# Changing a minibinder against a DUF7079 protein

The target is a DUF7079 domain-containing protein from Pseudomonadaceae.

Target sequence: MTHDDKVRLWSALSDVFIDNEIDYPAIAREVAGYDRAAVKEAFFEEVAPVCYSNMQAPIPPIWTAFDSTRLADTIDSNQQARRSSRFRRMRHKVLVAYLRFRLRGDWSRIEQELEGQDSQRAG

Starting binder: MIEFTPEERAYLRREFRRLYREGLREYPFLFELEAFLFGDDELFYTEDELFDRYYRAARRNGVSAARLLRRFRRRFAF

The predicted pose of the binder on its target:
């Protein structure tokens, strides 16, 4: 998967975290061409740790779409910081474990939409 | 700035209280864990202080009652 592919994947998944109704079918269509395990890993390990705070704010700054360049730069920066710090790697693992629980419903909605698209292909 | 009716405010307050108290009762350690992981100071506010923060923010930014309820559900329902 190229970095450009990752940026497109991250941007699609970031739509889960906007201050609006979430179009899970649209998100699923955008990520359907990627390996599902890779999509799930990107969602919980890279996108959610950066974007979850938008869901926590009383005044969410992001209501339409995350800027794909700034998102990618932030994810890349966080990955580099984790390479140089065991503490940051450990904190990240704890955070991801929490987010896997907290966002399980959102992932289930995406997964259901992906399964629906597979069924249309089988029909 | 948006103004809520007294009926809207009362409903928003009840829904906030319900979601917050259910979450705290069902998952008390998760609120503490989230505060630790994100540096979140919401753990230190009273229920009323926290509601006031969301309510005032919604008024200042023109956020509808329906949109504010969606935010409560996303933020406090696990």
């Amino acid at each position: 998967m190229t970095h450009d592919d990752k940026v497109r994947l991250w941007s699609a998944l970031s739509d889960v975290f906007i201050d609006n109704e979430i179009d899970y079918p649209a998100i699923a269509r955008e990520v359907a061409g990627y390996d599902r395990a890779a999509v799930k890993e990107a969602f919980f390990e890279e996108v959610a740790p950066v974007c979850y705070s938008n869901m926590q704010a009383p005044i969410p700054p992001i209501w339409t779409a995350f800027d794909s360049t700034r998102l990618a730069d932030t994810i890349d920066s966080n990955q580099q910081a984790r390479r140089s710090s065991r503490f940051r790697r450990m904190r990240h693992k704890v955070l991801v474990a929490y987010l896997r629980f907290r966002l399980r419903g959102d992932w289930s909605r995406i997964e259901q939409e992906l399964e629906g698209q597979d069924s249309q292909r089988a029909g | 700035m948006i103004e809520f009716t007294p009926e809207e405010r009362a409903y928003l307050r009840r829904e906030f209280r319900r979601l917050y108290r259910e979450g705290l009762r069902e998952y008390p350690f998760l609120f503490e864990l989230e505060a630790f992981l994100f540096g979140d100071d919401e753990l230190f506010y009273t229920e009323d202080e926290l509601f006031d923060r969301y309510y005032r923010a919604a008024r200042r930014n023109g956020v509808s009652a329906a949109r504010l309820l969606r935010r409560f559900r996303r933020r406090f329902a696990f």

However plausible they look, all the structures and binding effects here are computed predictions, not measurements.

## Arginine 71 to proline, phenylalanine 78 to aspartate

In the binder's fourth helix, Arg71 touches target Asp19 and Pro60 and hydrogen-bonds to the backbone of Met55 and Ala57. The binder's last residue, Phe78, rests against target Arg102, its backbone bonding to Arg104.

This mutant shows reduced predicted binding, so the starting design remains the reference, the best design so far and the basis for the next mutant. No reliable complex emerges. Proline may disrupt the helix, but either change could be responsible.

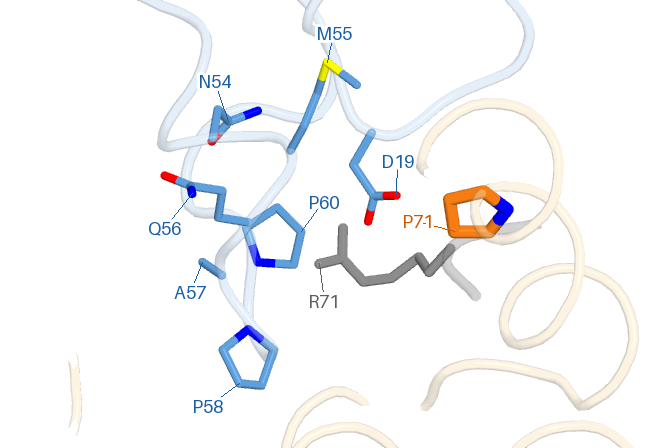
Arginine 71 to proline, overlaid on the earlier pose near target Asp19, Met55 and Pro60, with the old side chain gray, the new one orange and target residues blue. These views use one predicted model apiece and draw its polar contacts as dashes; the text follows the consensus of the predictions, so the two can differ.

## Arginine 74 to valine, arginine 75 to glutamine

Further along that helix, Arg74 forms a salt bridge with target Asp106, touches Met55 and hydrogen-bonds to the Val16 backbone. Binder Arg75 lies against target Gln56, and both binder backbones bond to target Arg102.

Modelled binding is impaired, and the binder's placement is uncertain. Losing the salt bridge is a plausible cause, though the changes cannot be separated here.

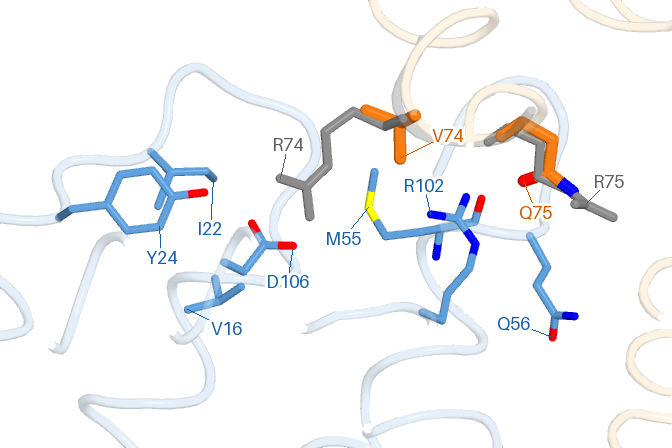
Arginine 74 to valine and arginine 75 to glutamine, near target Gln56, Arg102 and Asp106.

## Arginine 74 to leucine

Now only binder Arg74, the link to target Val16 and Asp106, changes.

Next to the reference, this mutant is predicted to bind worse. There is no dependable structure, but leucine's side chain cannot form a salt bridge or hydrogen bond, which probably matters.

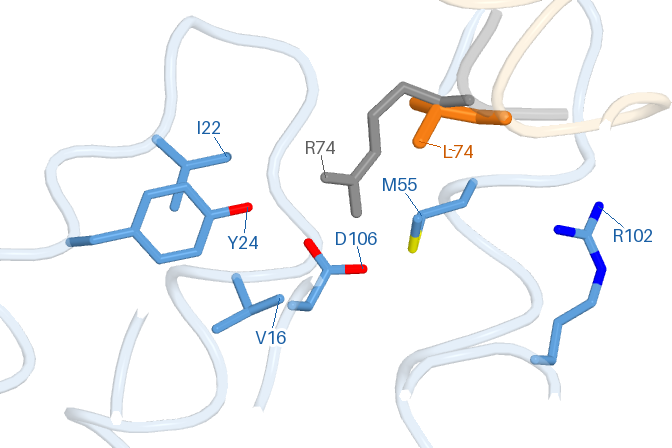
Arginine 74 to leucine, near target Val16, Met55 and Asp106.

## Arginine 75 to threonine

Binder Arg75, beside target Gln56 and Arg102, changes alone.

The interaction is expected to be disfavoured, and its geometry is unresolved. Short, branched threonine may reach Gln56 poorly or weaken the helix.

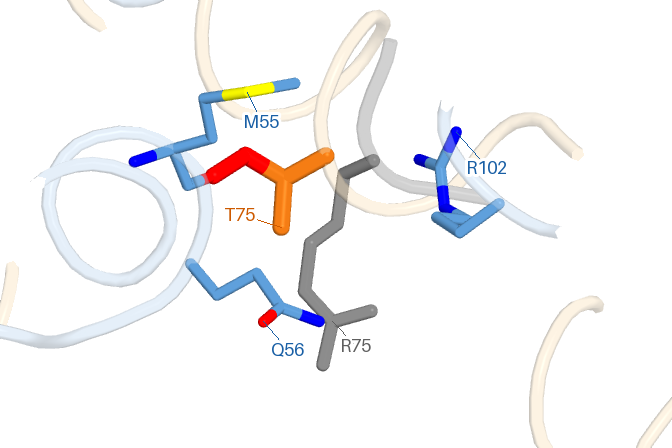
Arginine 75 to threonine, near target Met55, Gln56 and Arg102.

## Arginine 71 to histidine

Binder Arg71 sits against target Asp19 and Pro60, bonding to the backbone of Met55 and Ala57.

The prediction is a gain, and this mutant becomes the reference. His71 nestles against target Met55 and Pro60 and hydrogen-bonds to the backbone of Ala57 and Pro58. A compact polar ring seems to fit this loop better than a long, flexible chain.

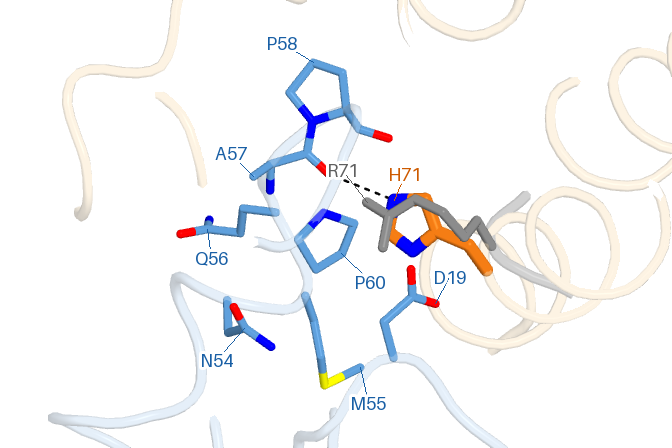
Arginine 71 to histidine, near target Met55, Ala57, Pro58 and Pro60.

## Alanine 58 to proline, arginine 67 to leucine

Ala58, in the binder's third helix, grazes target Ile59. Arg67, in the fourth, forms a salt bridge with target Asp19, touches Trp63 and bonds to the Pro60 backbone.

The mutant shows sharply reduced predicted binding, with no trustworthy arrangement of the chains. A distorted helix and a lost charge pair could both contribute.

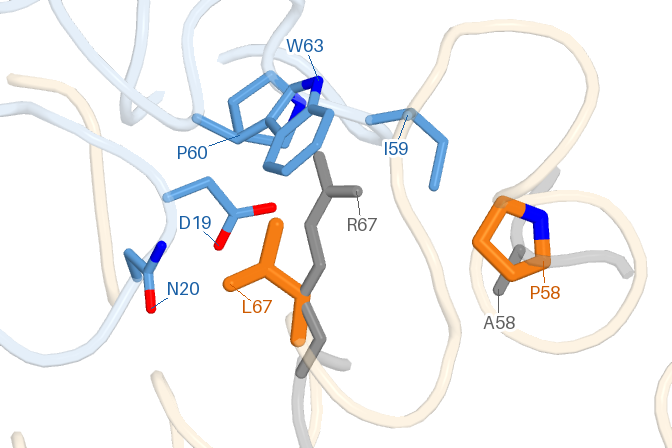
Alanine 58 to proline and arginine 67 to leucine, overlaid on the earlier pose near target Asp19, Ile59 and Trp63.

## Alanine 58 to phenylalanine

Binder Ala58, only lightly in contact with target Ile59, now changes alone.

Computed binding is severely impaired. The new contacts are unknown, but a large ring may crowd either the target loop or the binder's own helices.

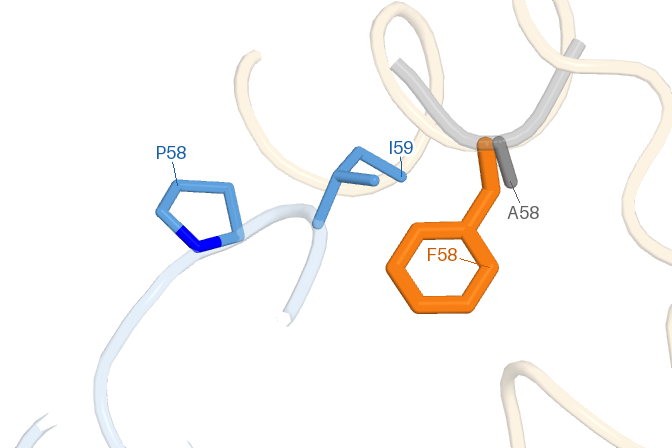
Alanine 58 to phenylalanine, near target Pro58 and Ile59.

## Arginine 67 to asparagine

This change shortens and neutralizes binder Arg67, the partner of target Asp19, Pro60 and Trp63.

The mutant is predicted to bind far worse than the reference. Asn67 makes no lasting target contact, and binder His71 trades its bond to the target's Pro58 backbone for one to Met55. Arginine's reach and charge both appear useful here.

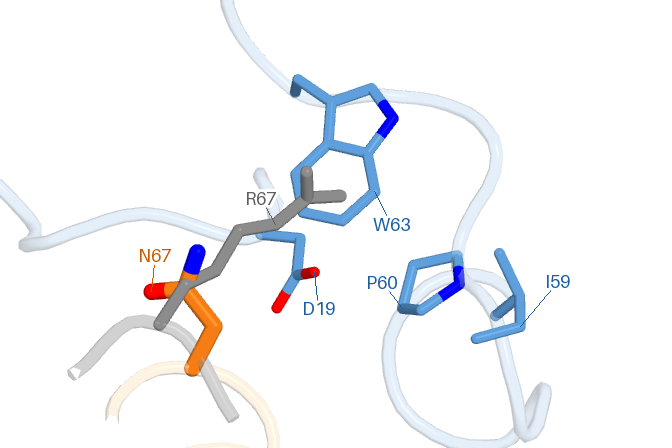
Arginine 67 to asparagine, near target Asp19, Pro60 and Trp63.

## Valine 63 to leucine

Val63, in the loop before the binder's fourth helix, leans on target Ile59.

The interaction is expected to be strongly disfavoured, and the binder finds no clear position. Both side chains are hydrophobic, so size or branching probably makes the difference.

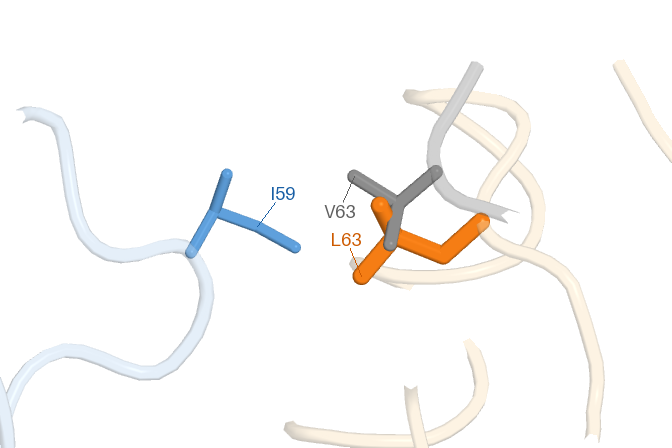
Valine 63 to leucine, beside target Ile59.

## Alanine 57 to tyrosine, arginine 70 to serine

Binder Ala57, in the third helix, also touches target Ile59. Arg70, in the fourth, lies along target Asn20 and Glu21.

The prediction is a large loss, without a reliable complex. Tyrosine may be too bulky, serine too short, or both.

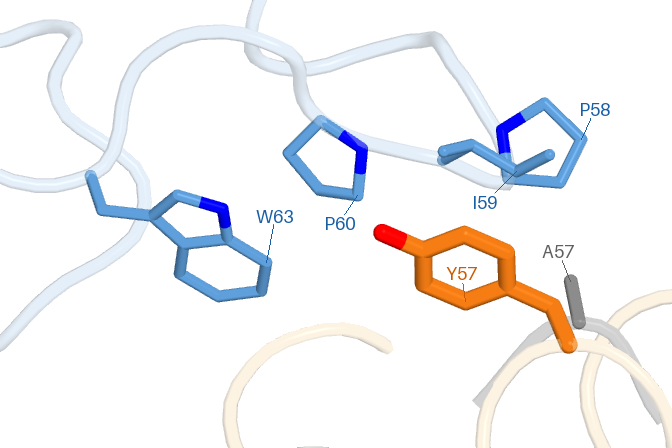
Alanine 57 to tyrosine, near target Pro58, Ile59 and Trp63.

## Leucine 30 to alanine, arginine 56 to glutamate

Leu30, in the binder's second helix, contacts target Tyr98. Arg56, in the third, has no consistent partner on the target.

This mutant shows improved predicted binding, and both changes are kept. Ala30 only brushes Tyr98, and Glu56 makes no stable target contact, so the contacts do not explain the gain.

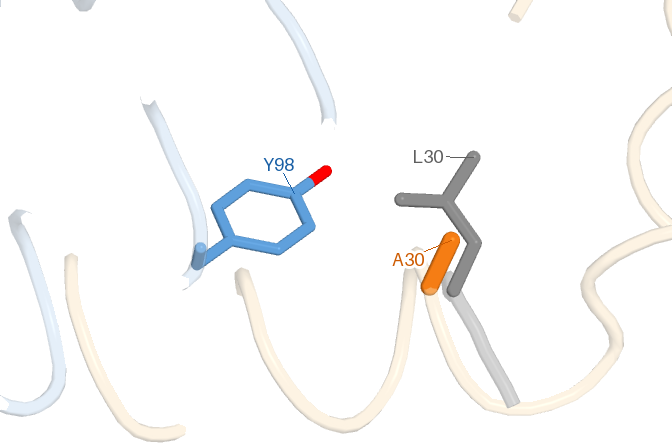
Leucine 30 to alanine, beside target Tyr98.

## Leucine 12 to isoleucine, leucine 50 to alanine

These leucines, in the binder's first and third helices, have no regular contact with the target.

Modelled binding is improved, and both changes join the reference. Neither new residue engages the target. Binder Tyr27 even loses a hydrogen bond to target Arg104, and binder Leu37 lets go of target Arg91 and Leu95. The contacts offer no explanation, though the binder's internal packing may have shifted.

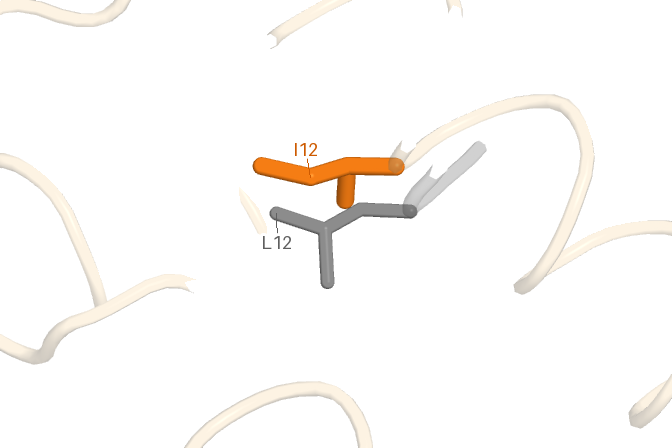
Leucine 12 to isoleucine, with no target residue close enough to draw.

## Glutamate 34 to leucine, leucine 37 to arginine

In the binder's second helix, Glu34 hydrogen-bonds to target Tyr52, Gln56 and Tyr98, while binder Leu37 rests on that same Tyr98.

Against the reference, predicted binding is far worse, and the complex is poorly defined. Leucine cannot keep those hydrogen bonds, and arginine brings charge to a hydrophobic patch, so either could hurt.

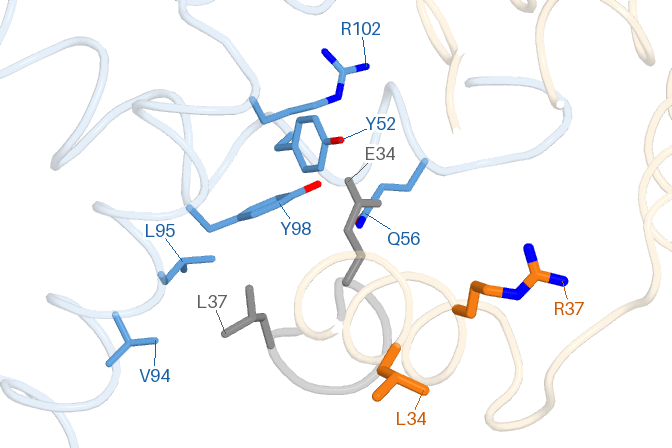
Glutamate 34 to leucine and leucine 37 to arginine, overlaid on the earlier pose near target Tyr52, Gln56 and Tyr98.

## Arginine 74 to phenylalanine

In the current reference, binder Arg74 pairs with target Asp106, bonds to the backbone of Val16 and Ile18, and touches Ile22 and Met55.

The interaction is expected to be disfavoured. Phe74 settles against target Tyr52 and Met55 and keeps its backbone bond to Arg102. As with leucine, a hydrophobic side chain apparently cannot make up for arginine's polar contacts.

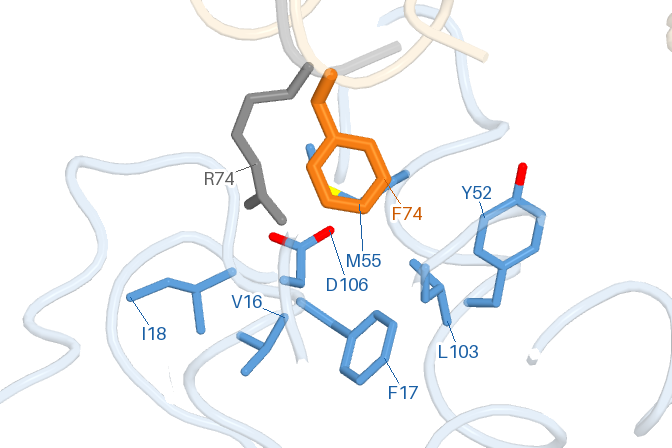
Arginine 74 to phenylalanine, near target Val16, Tyr52, Met55 and Asp106.

## Phenylalanine 38 to leucine

Phe38, in the binder's second helix, sits among target Tyr52, Gln56 and Leu95.

The computed result is a large loss. Leu38 retains only Leu95, although binder Leu37 picks up target Val94 and Leu95. The broad aromatic ring probably spans a space that leucine cannot fill.

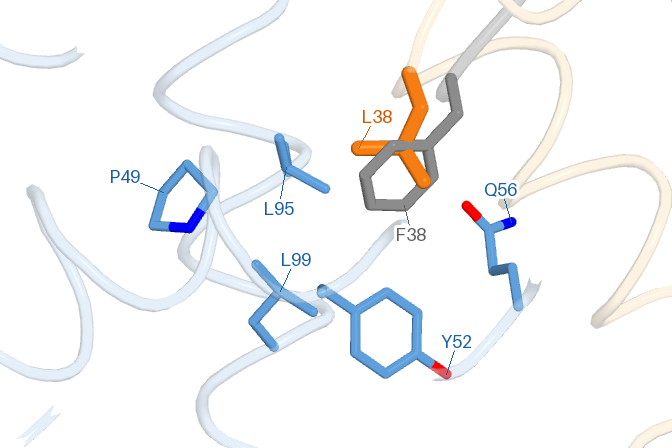
Phenylalanine 38 to leucine, near target Tyr52, Gln56 and Leu95.

## Glutamate 34 to serine, arginine 67 to tyrosine

Binder Glu34 bonds to target Tyr52, Gln56 and Tyr98, and binder Arg67 pairs with target Asp19.

The mutant shows greatly reduced predicted binding and no settled placement. Serine is probably too short for those bonds, and tyrosine lacks the charge, but their shares of the loss are unknown.

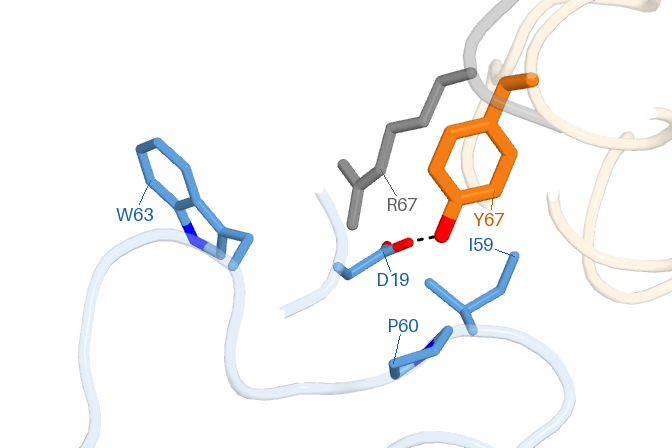
Arginine 67 to tyrosine, near target Asp19, Pro60 and Trp63.

## Phenylalanine 76 to aspartate

Phe76, at the end of the binder's fourth helix, makes only glancing contact with target Arg102.

Predicted binding is badly impaired, leaving no dependable contacts to inspect. The ring may support the binder's own fold in a way that charged aspartate cannot.

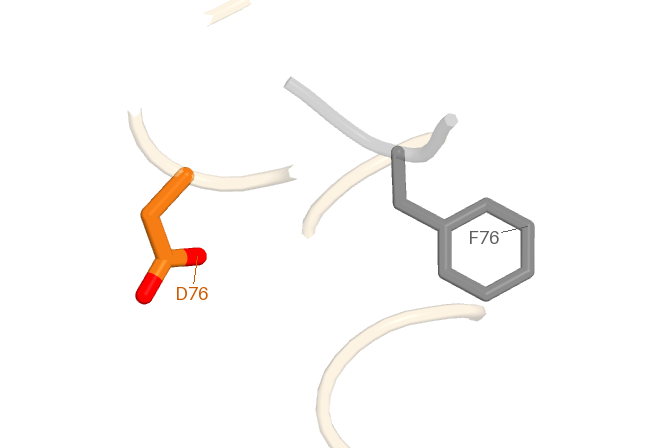
Phenylalanine 76 to aspartate, overlaid on the earlier pose, with no target residue close enough to draw.

## Histidine 71 to arginine

This change restores the starting residue. Binder His71 touches target Met55 and Pro60 and bonds to the backbone of Ala57 and Pro58.

The mutant is predicted to bind far worse than the reference. Arg71 gains a salt bridge with target Asp19 but gives up Met55 and Ala57. Among shifts in both directions elsewhere, binder Val63 loses target Ile59. Histidine's fit against the loop seems worth more than the added charge pair.

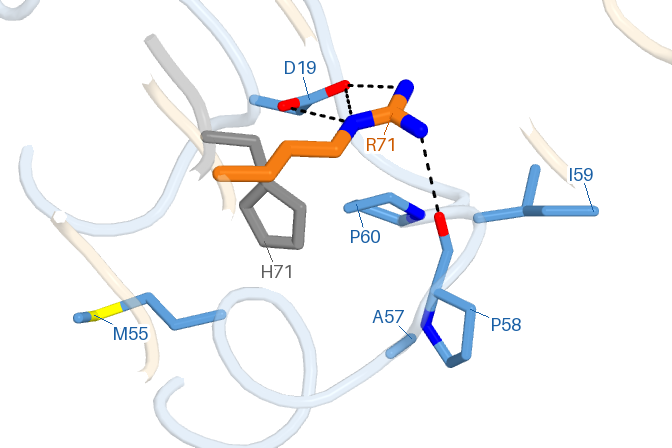
Histidine 71 to arginine, near target Asp19, Met55, Ala57 and Pro60.

## Aspartate 40 to serine

Asp40, in the loop after the binder's second helix, has no persistent target contact.

The interaction is expected to be favoured, and the change is kept. Ser40 just reaches target Gln56. Binder Tyr27 gains target Tyr98, while binder Leu37 touches target Val94 and bonds through its backbone to Arg91. The benefit may be indirect, with the second helix seating more closely.

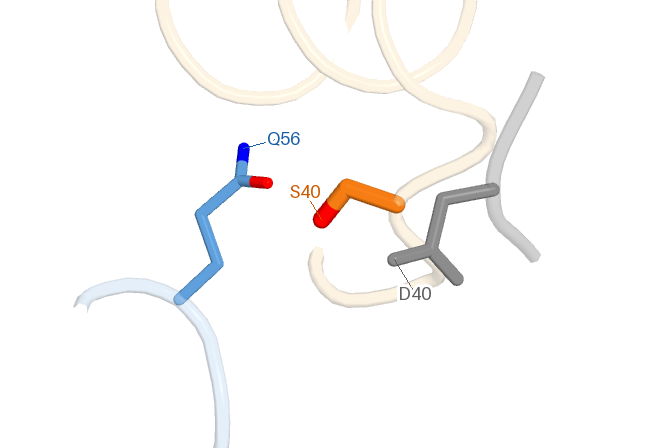
Aspartate 40 to serine, beside target Gln56.

## The final design

That last mutant is the best overall, with a confidently modelled interface and far better predicted binding than the start. It carries leucine 12 to isoleucine, leucine 30 to alanine, aspartate 40 to serine, leucine 50 to alanine, arginine 56 to glutamate and arginine 71 to histidine.

Final sequence: MIEFTPEERAYIRREFRRLYREGLREYPFAFELEAFLFGSDELFYTEDEAFDRYYEAARRNGVSAARLLRHFRRRFAF

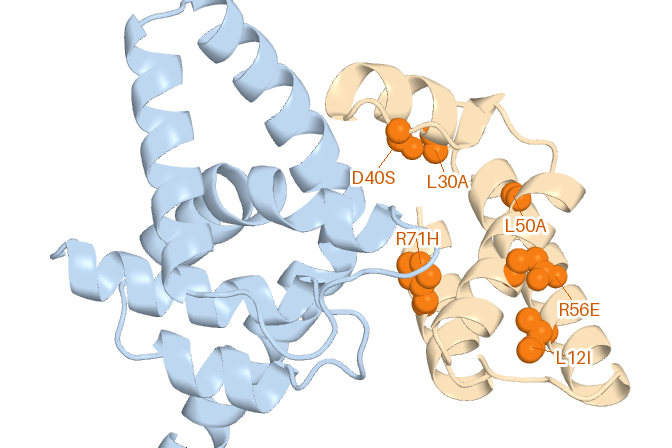
The final complex, with the target pale blue, the binder pale orange and side chains that differ from the start as orange spheres.

## What this target wants

On the binder's fourth helix, the predictions favour long, positive side chains at 67 and 74, where arginines reach target Asp19 and Asp106 and bond to exposed backbone. Arginine is also preferred to threonine at 75. Position 71 does better with compact histidine, even when arginine offers a salt bridge.

On the second helix, they favour an aromatic ring at 38, against target Tyr52 and Leu95. Hydrogen-bonding Glu34 and hydrophobic Leu37 complete this face of the binder, though neither is changed alone. Around target Ile59, small hydrophobic residues look safest: binder Ala58, Val63 and, less certainly, Ala57.

The predictions argue against hydrophobic replacements for the salt-bridging arginines, added bulk near target Ile59, aspartate in place of binder Phe76 and, tentatively, prolines within helices. They favour keeping the main contacts while exploring the interface's edge and the binder's body, where changes can help with little or no direct contact.